# Fitting a minibinder to cytochrome b5 domain-containing protein 1

Let's begin with the surface that the binder covered on its target, cytochrome b5 domain-containing protein 1 from Xenopus laevis. On one side, short helices and loops mixed acidic side chains with greasy ones. On the other, strands presented polar, aromatic and hydrophobic groups.

Here is the target: MSPVRPRYFTPREVSRHCVLSDLWVSYLGRVYDLTPLLEQHKGDVLLKPIIAAGGRDISHWFNPKTGDVKTHIDPQTGCLKYYTPQGRFLHIAPCFPCSGWDNDFGRPWWKDTIYQVGILSSKTRFIRIINTLTSQEQMLEVCSEETIWEILQRYLAYNAHAASYTWKFCGVPLDMDKTLQENGVQDEDLEFEELKIDADLYTPSIHLYFNDDLTEL

And here is the starting design, a helical minibinder of 71 residues: RRERIRREARRYNRGDFRRHFRILERYLRGEDLSEEERRFLRLLSKIYNDLFFEAREAGFSDEEIERMFFP

Every structure and binding effect that follows, however plausible, was computed rather than measured. Residues numbered above 100 belong to the target, and the rest to the binder. Each mutant was compared with its parent sequence, the best design up to that point.

## 1. Y12L, D50N, E57T

The Y12L, D50N, E57T mutant, set against the starting design, was a stronger predicted binder. In the binder's second helix, D50 had hydrogen-bonded to the target's Y202; N50 instead bonded to the backbone of T203 and S205, plausibly because an amide can both donate and accept. T57 bonded to H207 where E57 had reached Y209, while L12 gave up tyrosine's bond to the L201 backbone. All three mutations were carried forward, sharing the credit.

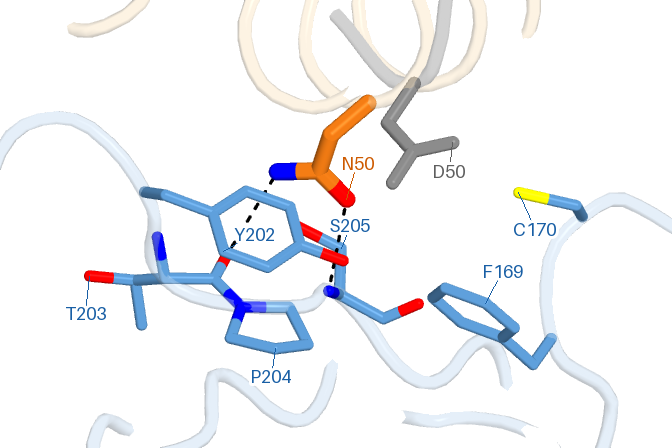
D50N is shown with the old side chain gray, the new one orange, and target residues including Y202, T203 and S205 blue. Only one of the repeated predictions is pictured each time, with dashes for its possible hydrogen bonds; the text counts only contacts that most of the models share.

## 2. R11Y, L43Y, N50Q, F53L

Together, R11Y, L43Y, N50Q and F53L were expected to weaken the complex greatly. Y11 lost arginine's salt bridges to the target's D198 and D200, and L53 left C170, G171 and H207 for L217. Y43 added a hydrogen bond to E188 and Q50 kept the backbone bonds, but these larger side chains may have fitted less comfortably. The parent sequence stayed.

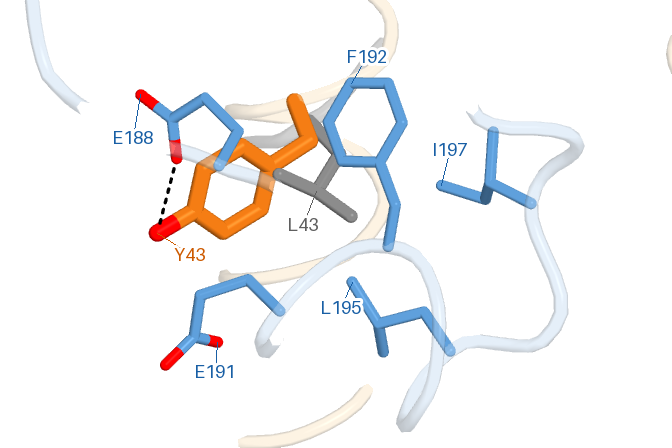
L43Y is shown beside the target's E188, E191, F192 and L195.

## 3. R11I, E36V, I47V, F53V

R11I, E36V, I47V and F53V probably made little difference to predicted binding. I11 lost the salt bridges, V36 drew away from the target's L195, and V53 kept only C170, while V47 exchanged L201 for Y202. None was kept, but notice that R11's charge seemed dispensable.

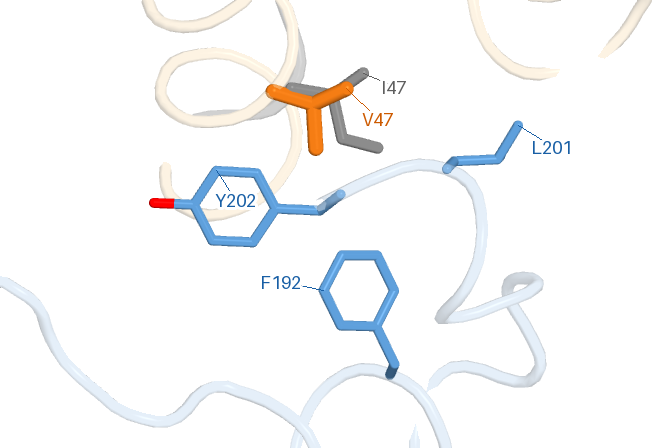
I47V is shown with the target's F192, L201 and Y202.

## 4. R1M, E8Q, I47V

With R1M, E8Q and I47V, predicted affinity increased over the parent sequence. In the first helix, E8 had only grazed the target's R128, whereas Q8 hydrogen-bonded to the L201 backbone. V47 added Y202 to its contacts with F192 and L201. M1 lay against I130 and E137 as arginine had, perhaps suiting the greasy I130 better. This mutant became the parent sequence.

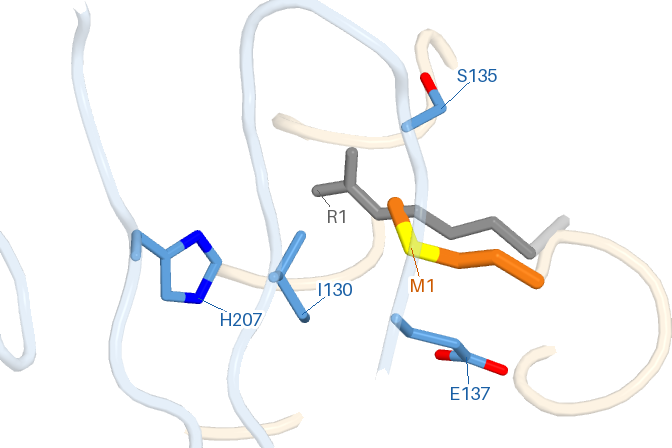
R1M is shown near the target's I130, S135 and E137.

## 5. N13G, R42N, F53Y, D62E

The N13G, R42N, F53Y, D62E mutant was a weaker predicted binder and was dropped. N42 lost arginine's salt bridge to the target's E188, although Y53 gained a bond to the G171 backbone. Positions 13 and 62 had no lasting contact before or after. The lost charge pair was one likely cause; glycine loosening the first helix was another.

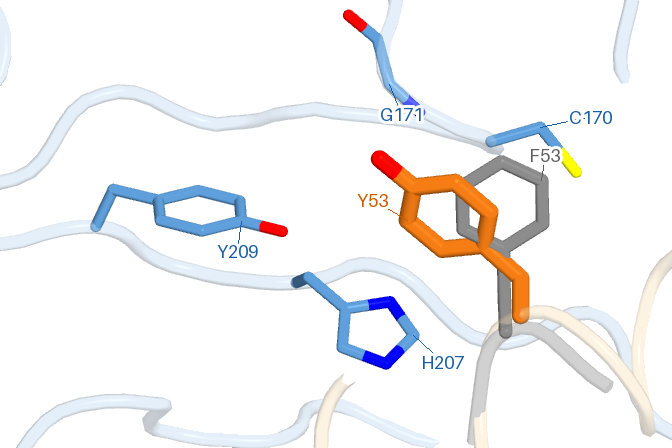
F53Y is shown beside the target's C170 and G171.

## 6. R4Y, L43M, L44V, E54H

R4Y, L43M, L44V and E54H were expected to weaken the complex severely, and none was kept. Salt bridges to the target's strands disappeared, from R4 to E137 and from E54 to R128, as did E54's hydrogen bond to S205. M43 kept leucine's neighbours and added L195, while position 44 remained marginal. The polar losses offered the readiest explanation.

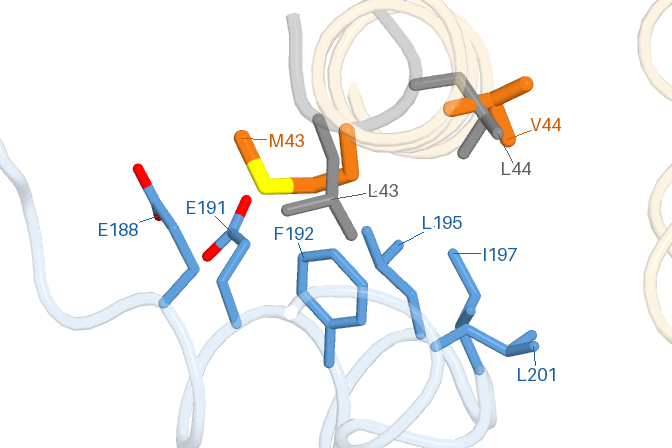
L43M and L44V are shown with the target's E188, F192, L195 and I197.

## 7. D32E, K46R, E54D

D32E, K46R and E54D probably impaired binding, according to the prediction, and were discarded. The shorter D54 bonded to the target's S205 and H207 but no longer reached R128 or I130. R46 preserved lysine's salt bridge to E188, though R42 lost its own. Position 32, in a loop, stayed clear of the interface.

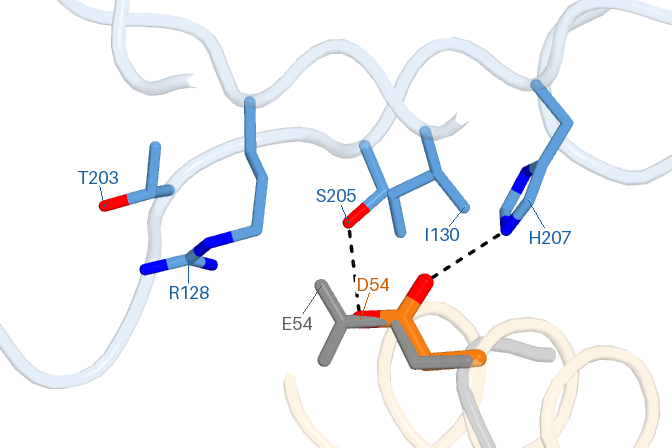
E54D is shown among the target's R128, I130, S205 and H207.

## 8. L12V, F17L, K46L

With L12V, F17L and K46L, modelled affinity roughly matched the parent sequence, which stayed. The smaller V12 and L17 retreated from the target's hydrophobic patch around L201. L46 lost the salt bridge but still lay along E188 and Y202, suggesting that lysine's carbon chain did useful work.

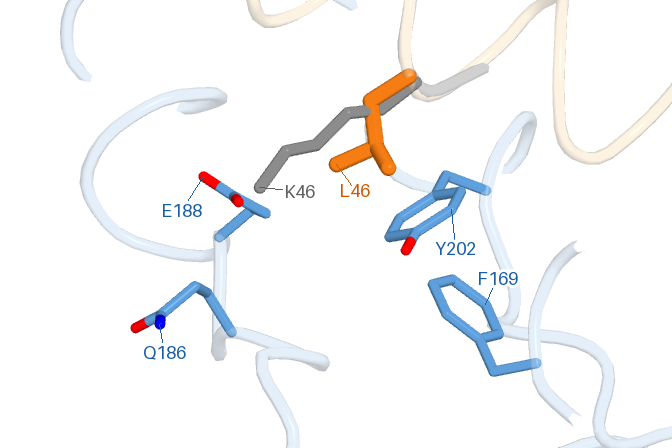
K46L is shown beside the target's E188 and Y202.

## 9. R2F, L12Y, R42K, N50D

Set against the parent sequence, the R2F, L12Y, R42K, N50D mutant was a weaker computed binder. D50 returned to bonding with the target's Y202 and abandoned the backbone of T203 and S205. K42, despite its charge, did not hold E188 as arginine had. Either loss could have mattered, since Y12 still touched L201 and position 2 never engaged. Nothing was carried forward.

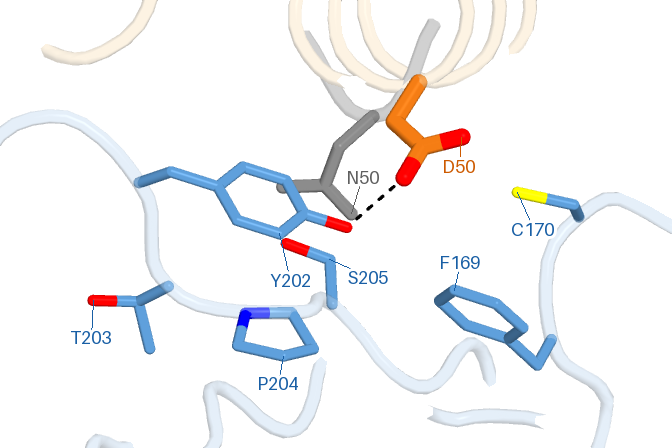
N50D is shown with the target's C170, Y202, T203 and S205.

## 10. D16Y, F40Y, F53W, F69L

D16Y, F40Y, F53W and F69L were expected to strengthen the complex slightly. Where D16 had found no regular partner, Y16 covered the target's I197 and L201. However, F17 lost those same contacts, which may explain the modest gain. Y40 stayed on I197, W53 stayed on C170 and G171, and position 69 remained uninvolved. All four entered the parent sequence.

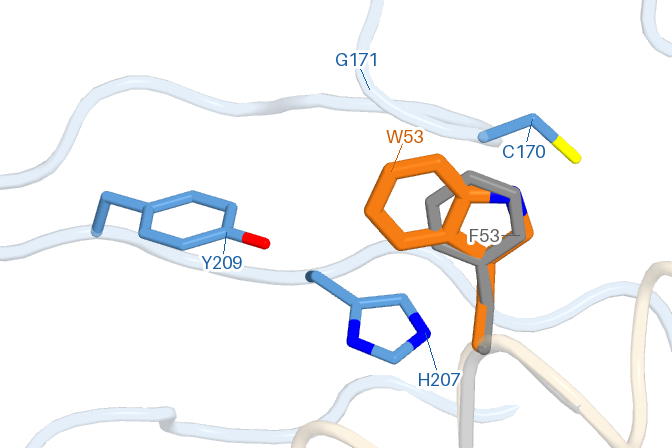
F53W is shown near the target's C170, G171 and H207.

## 11. Y16D, I23L, W53F, E54D

Y16D, I23L, W53F and E54D probably impaired modelled binding and were set aside. D16 released the target's I197 and L201, though F17 stepped back in. F53 lost G171, D54 again fell short of R128 and I130, and position 23 stayed outside the interface. Several small losses may have added up.

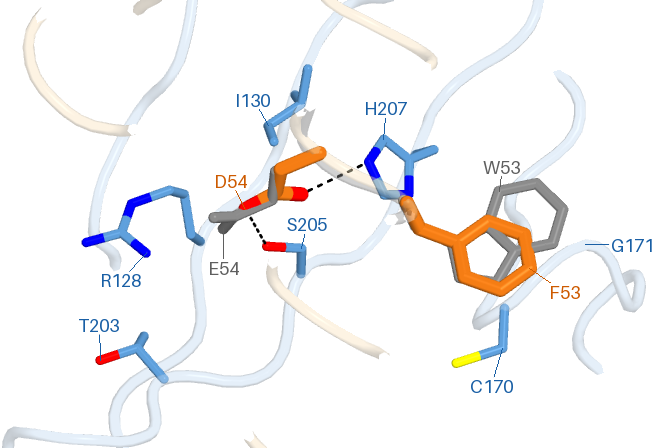
E54D and W53F are shown with the target's R128, I130, C170 and G171.

## 12. Q8E, K46R, E54D

With Q8E, K46R and E54D, predicted affinity was about level, so the parent sequence stayed. E8 lost the bond to the target's L201 backbone, D54 lost R128 and I130, and R46 held E188 and Y202. New contacts, from M1 to E137 and from R39 and L43 to L195, may have compensated. So aspartate at 54 did not always accompany a decline.

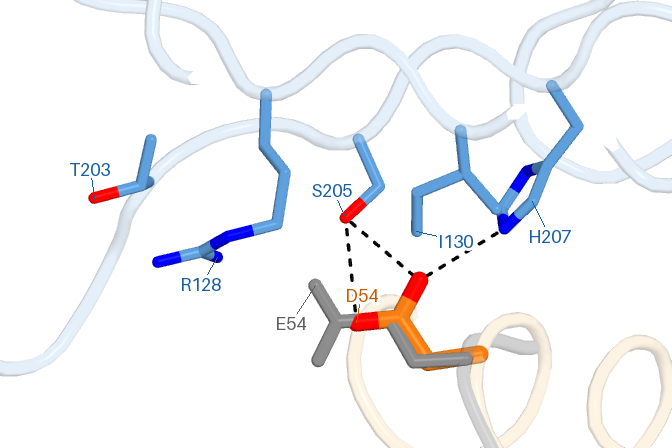
E54D is shown beside the target's R128, S205 and H207.

## 13. M1R, L12Y, W53F, T57E

The M1R, L12Y, W53F, T57E mutant was a weaker predicted binder and was not kept. E57 bonded to the target's Y209 but gave up threonine's seat against I130, T132 and H207. Y12 merely brushed L201, and N50 lost its bond to T203. R1 and F53 kept their predecessors' contacts, so any cost there went unexplained.

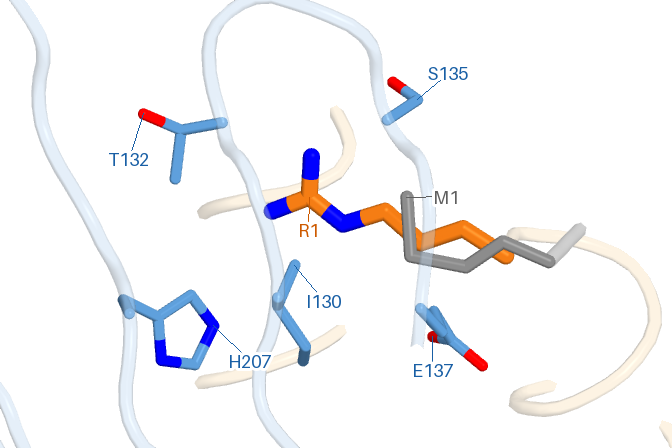
M1R is shown with the target's I130, S135 and E137.

## 14. N49L, W53F, T57D

N49L, W53F and T57D were expected to leave the complex about as stable, and the parent sequence stayed. L49 settled against the target's C170, which asparagine had only skimmed, and F53 covered C170 and G171 as tryptophan had. D57 lost I130 but bonded to both H207 and Y209. Short length, then, may have mattered more than charge at 57.

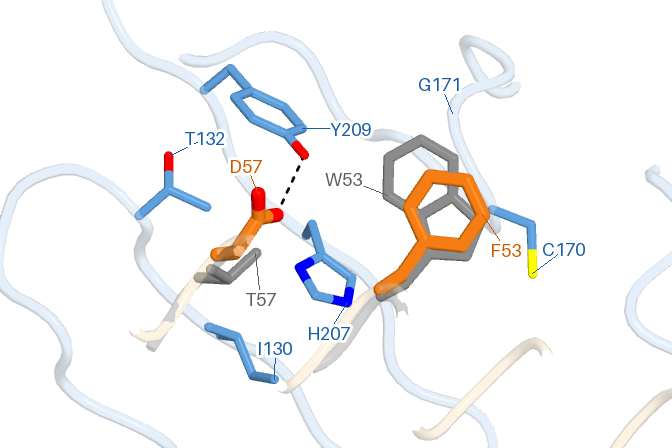
T57D and W53F are shown near the target's T132, C170, H207 and Y209.

## 15. Q8L, R11A, W53S, E54Q

Q8L, R11A, W53S and E54Q probably made no real difference to computed binding and were not adopted. Salt bridges to the target's D200 and R128 vanished, but Q54 still rested on I130 and S205, hinting that reach counted here. L8 swapped a hydrogen bond for hydrophobic contact with L201, and S53 left C170 and G171 to bond with H207.

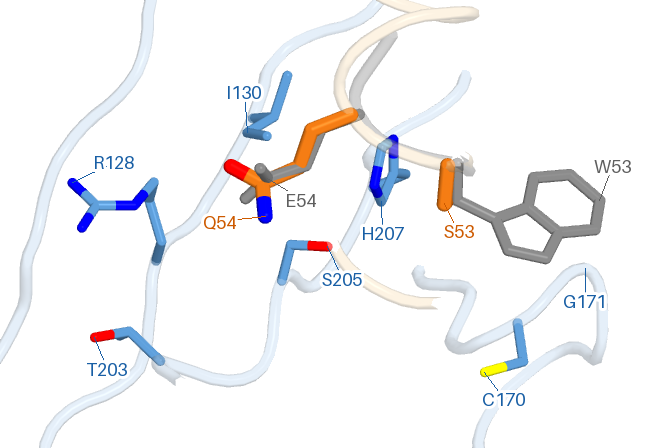
E54Q and W53S are shown with the target's I130, C170, S205 and H207.

## 16. R42N, W53Y, E54D, T57D

With R42N, W53Y, E54D and T57D, predicted affinity decreased, and the parent sequence stayed. N42 lost the target's E188, Y53 lost G171, and D54 lost R128. Neither aspartate touched I130, and D57 lacked threonine's bond to H207. Once again, losing R42 accompanied a decline, though other changes could have contributed.

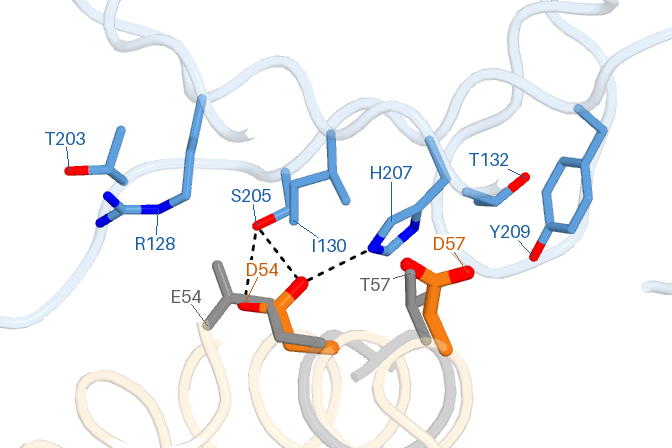
E54D and T57D are shown among the target's R128, I130, T132 and H207.

## 17. M1N, R39H, K46G

The M1N, R39H, K46G mutant was a weaker modelled binder and was dropped. N1 traded contact with the target's I130 for hydrogen bonds to S135 and E137. H39 lost the salt bridges to E191 and E194. G46 had no side chain to offer E188 or Y202, and may also have destabilized the second helix.

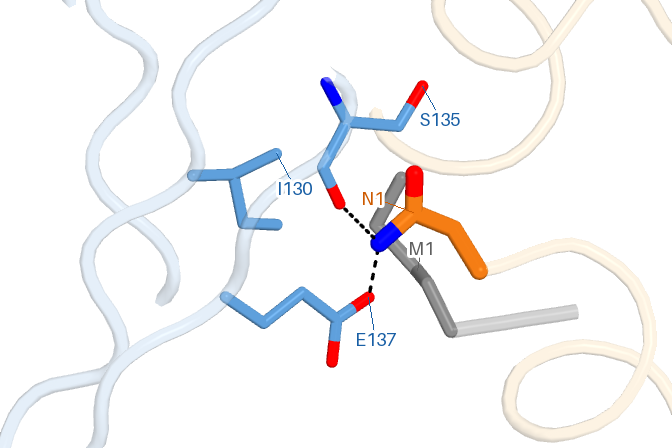
M1N is shown beside the target's I130, S135 and E137.

## 18. Q8I, R39H, K46H

Q8I, R39H and K46H were expected to leave binding essentially unchanged and were not kept. I8 leaned on the target's L201 instead of bonding to its backbone, and H46 replaced the E188 salt bridge with a hydrogen bond. H39 again lost its salt bridges, which pointed toward M1N or K46G as the previous mutant's likelier problem.

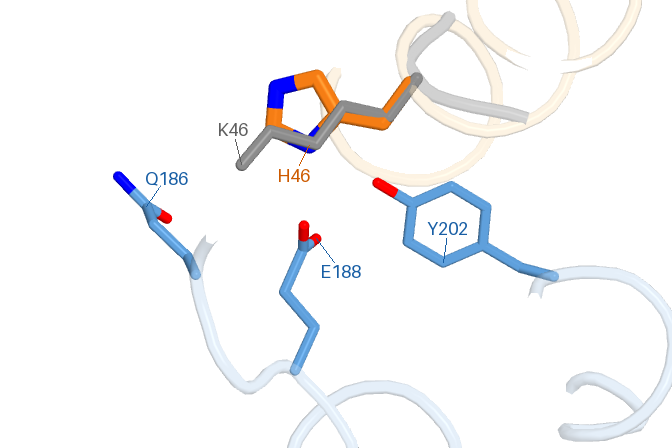
K46H is shown with the target's Q186, E188 and Y202.

## What the target wanted

The best design was mutant 10, which also carried the mutations of mutants 1 and 4. It was predicted to bind far better than the start, with a confidently modelled interface.

Here is its sequence: MRERIRRQARRLNRGYFRRHFRILERYLRGEDLSEEERRYLRLLSKVYNNLFWEARTAGFSDEEIERMLFP

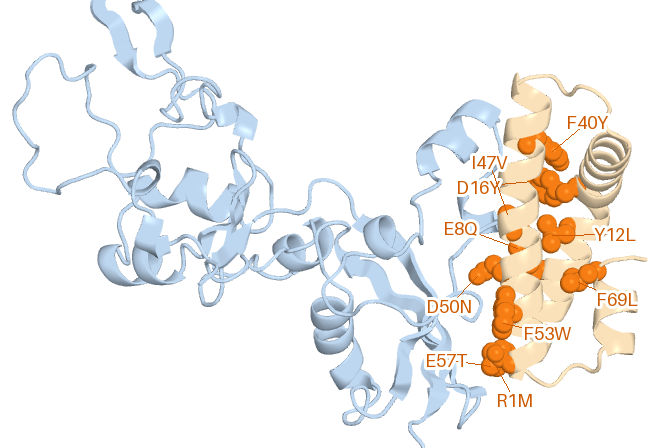
The whole final complex is shown with the target pale blue, the binder pale orange, and side chains that differ from the start as orange spheres.

So what should we take away? Mutations always came in groups, so each lesson is an inference. Along the binder's second helix, the predictions favored asparagine at 50 for the target's T203 and S205 backbone, arginine at 42 for E188, and leucine at 43 and valine at 47 against F192. They also favored glutamate's length at 54, reaching I130, and a short polar residue at 57 beside H207. Elsewhere, they leaned toward methionine at 1 near I130, R4 paired with E137, and hydrophobic cover for I197 and L201 from positions 12, 16 and 40.

Positions 8, 11, 39, 46 and 53 accepted quite different chemistry, so not every salt bridge or hydrogen bond needed preserving. The predictions argued against replacing R42 or N50, putting glycine in the helices and, less consistently, shortening E54. They were least favorable when replacement of L43 came together with lost salt bridges.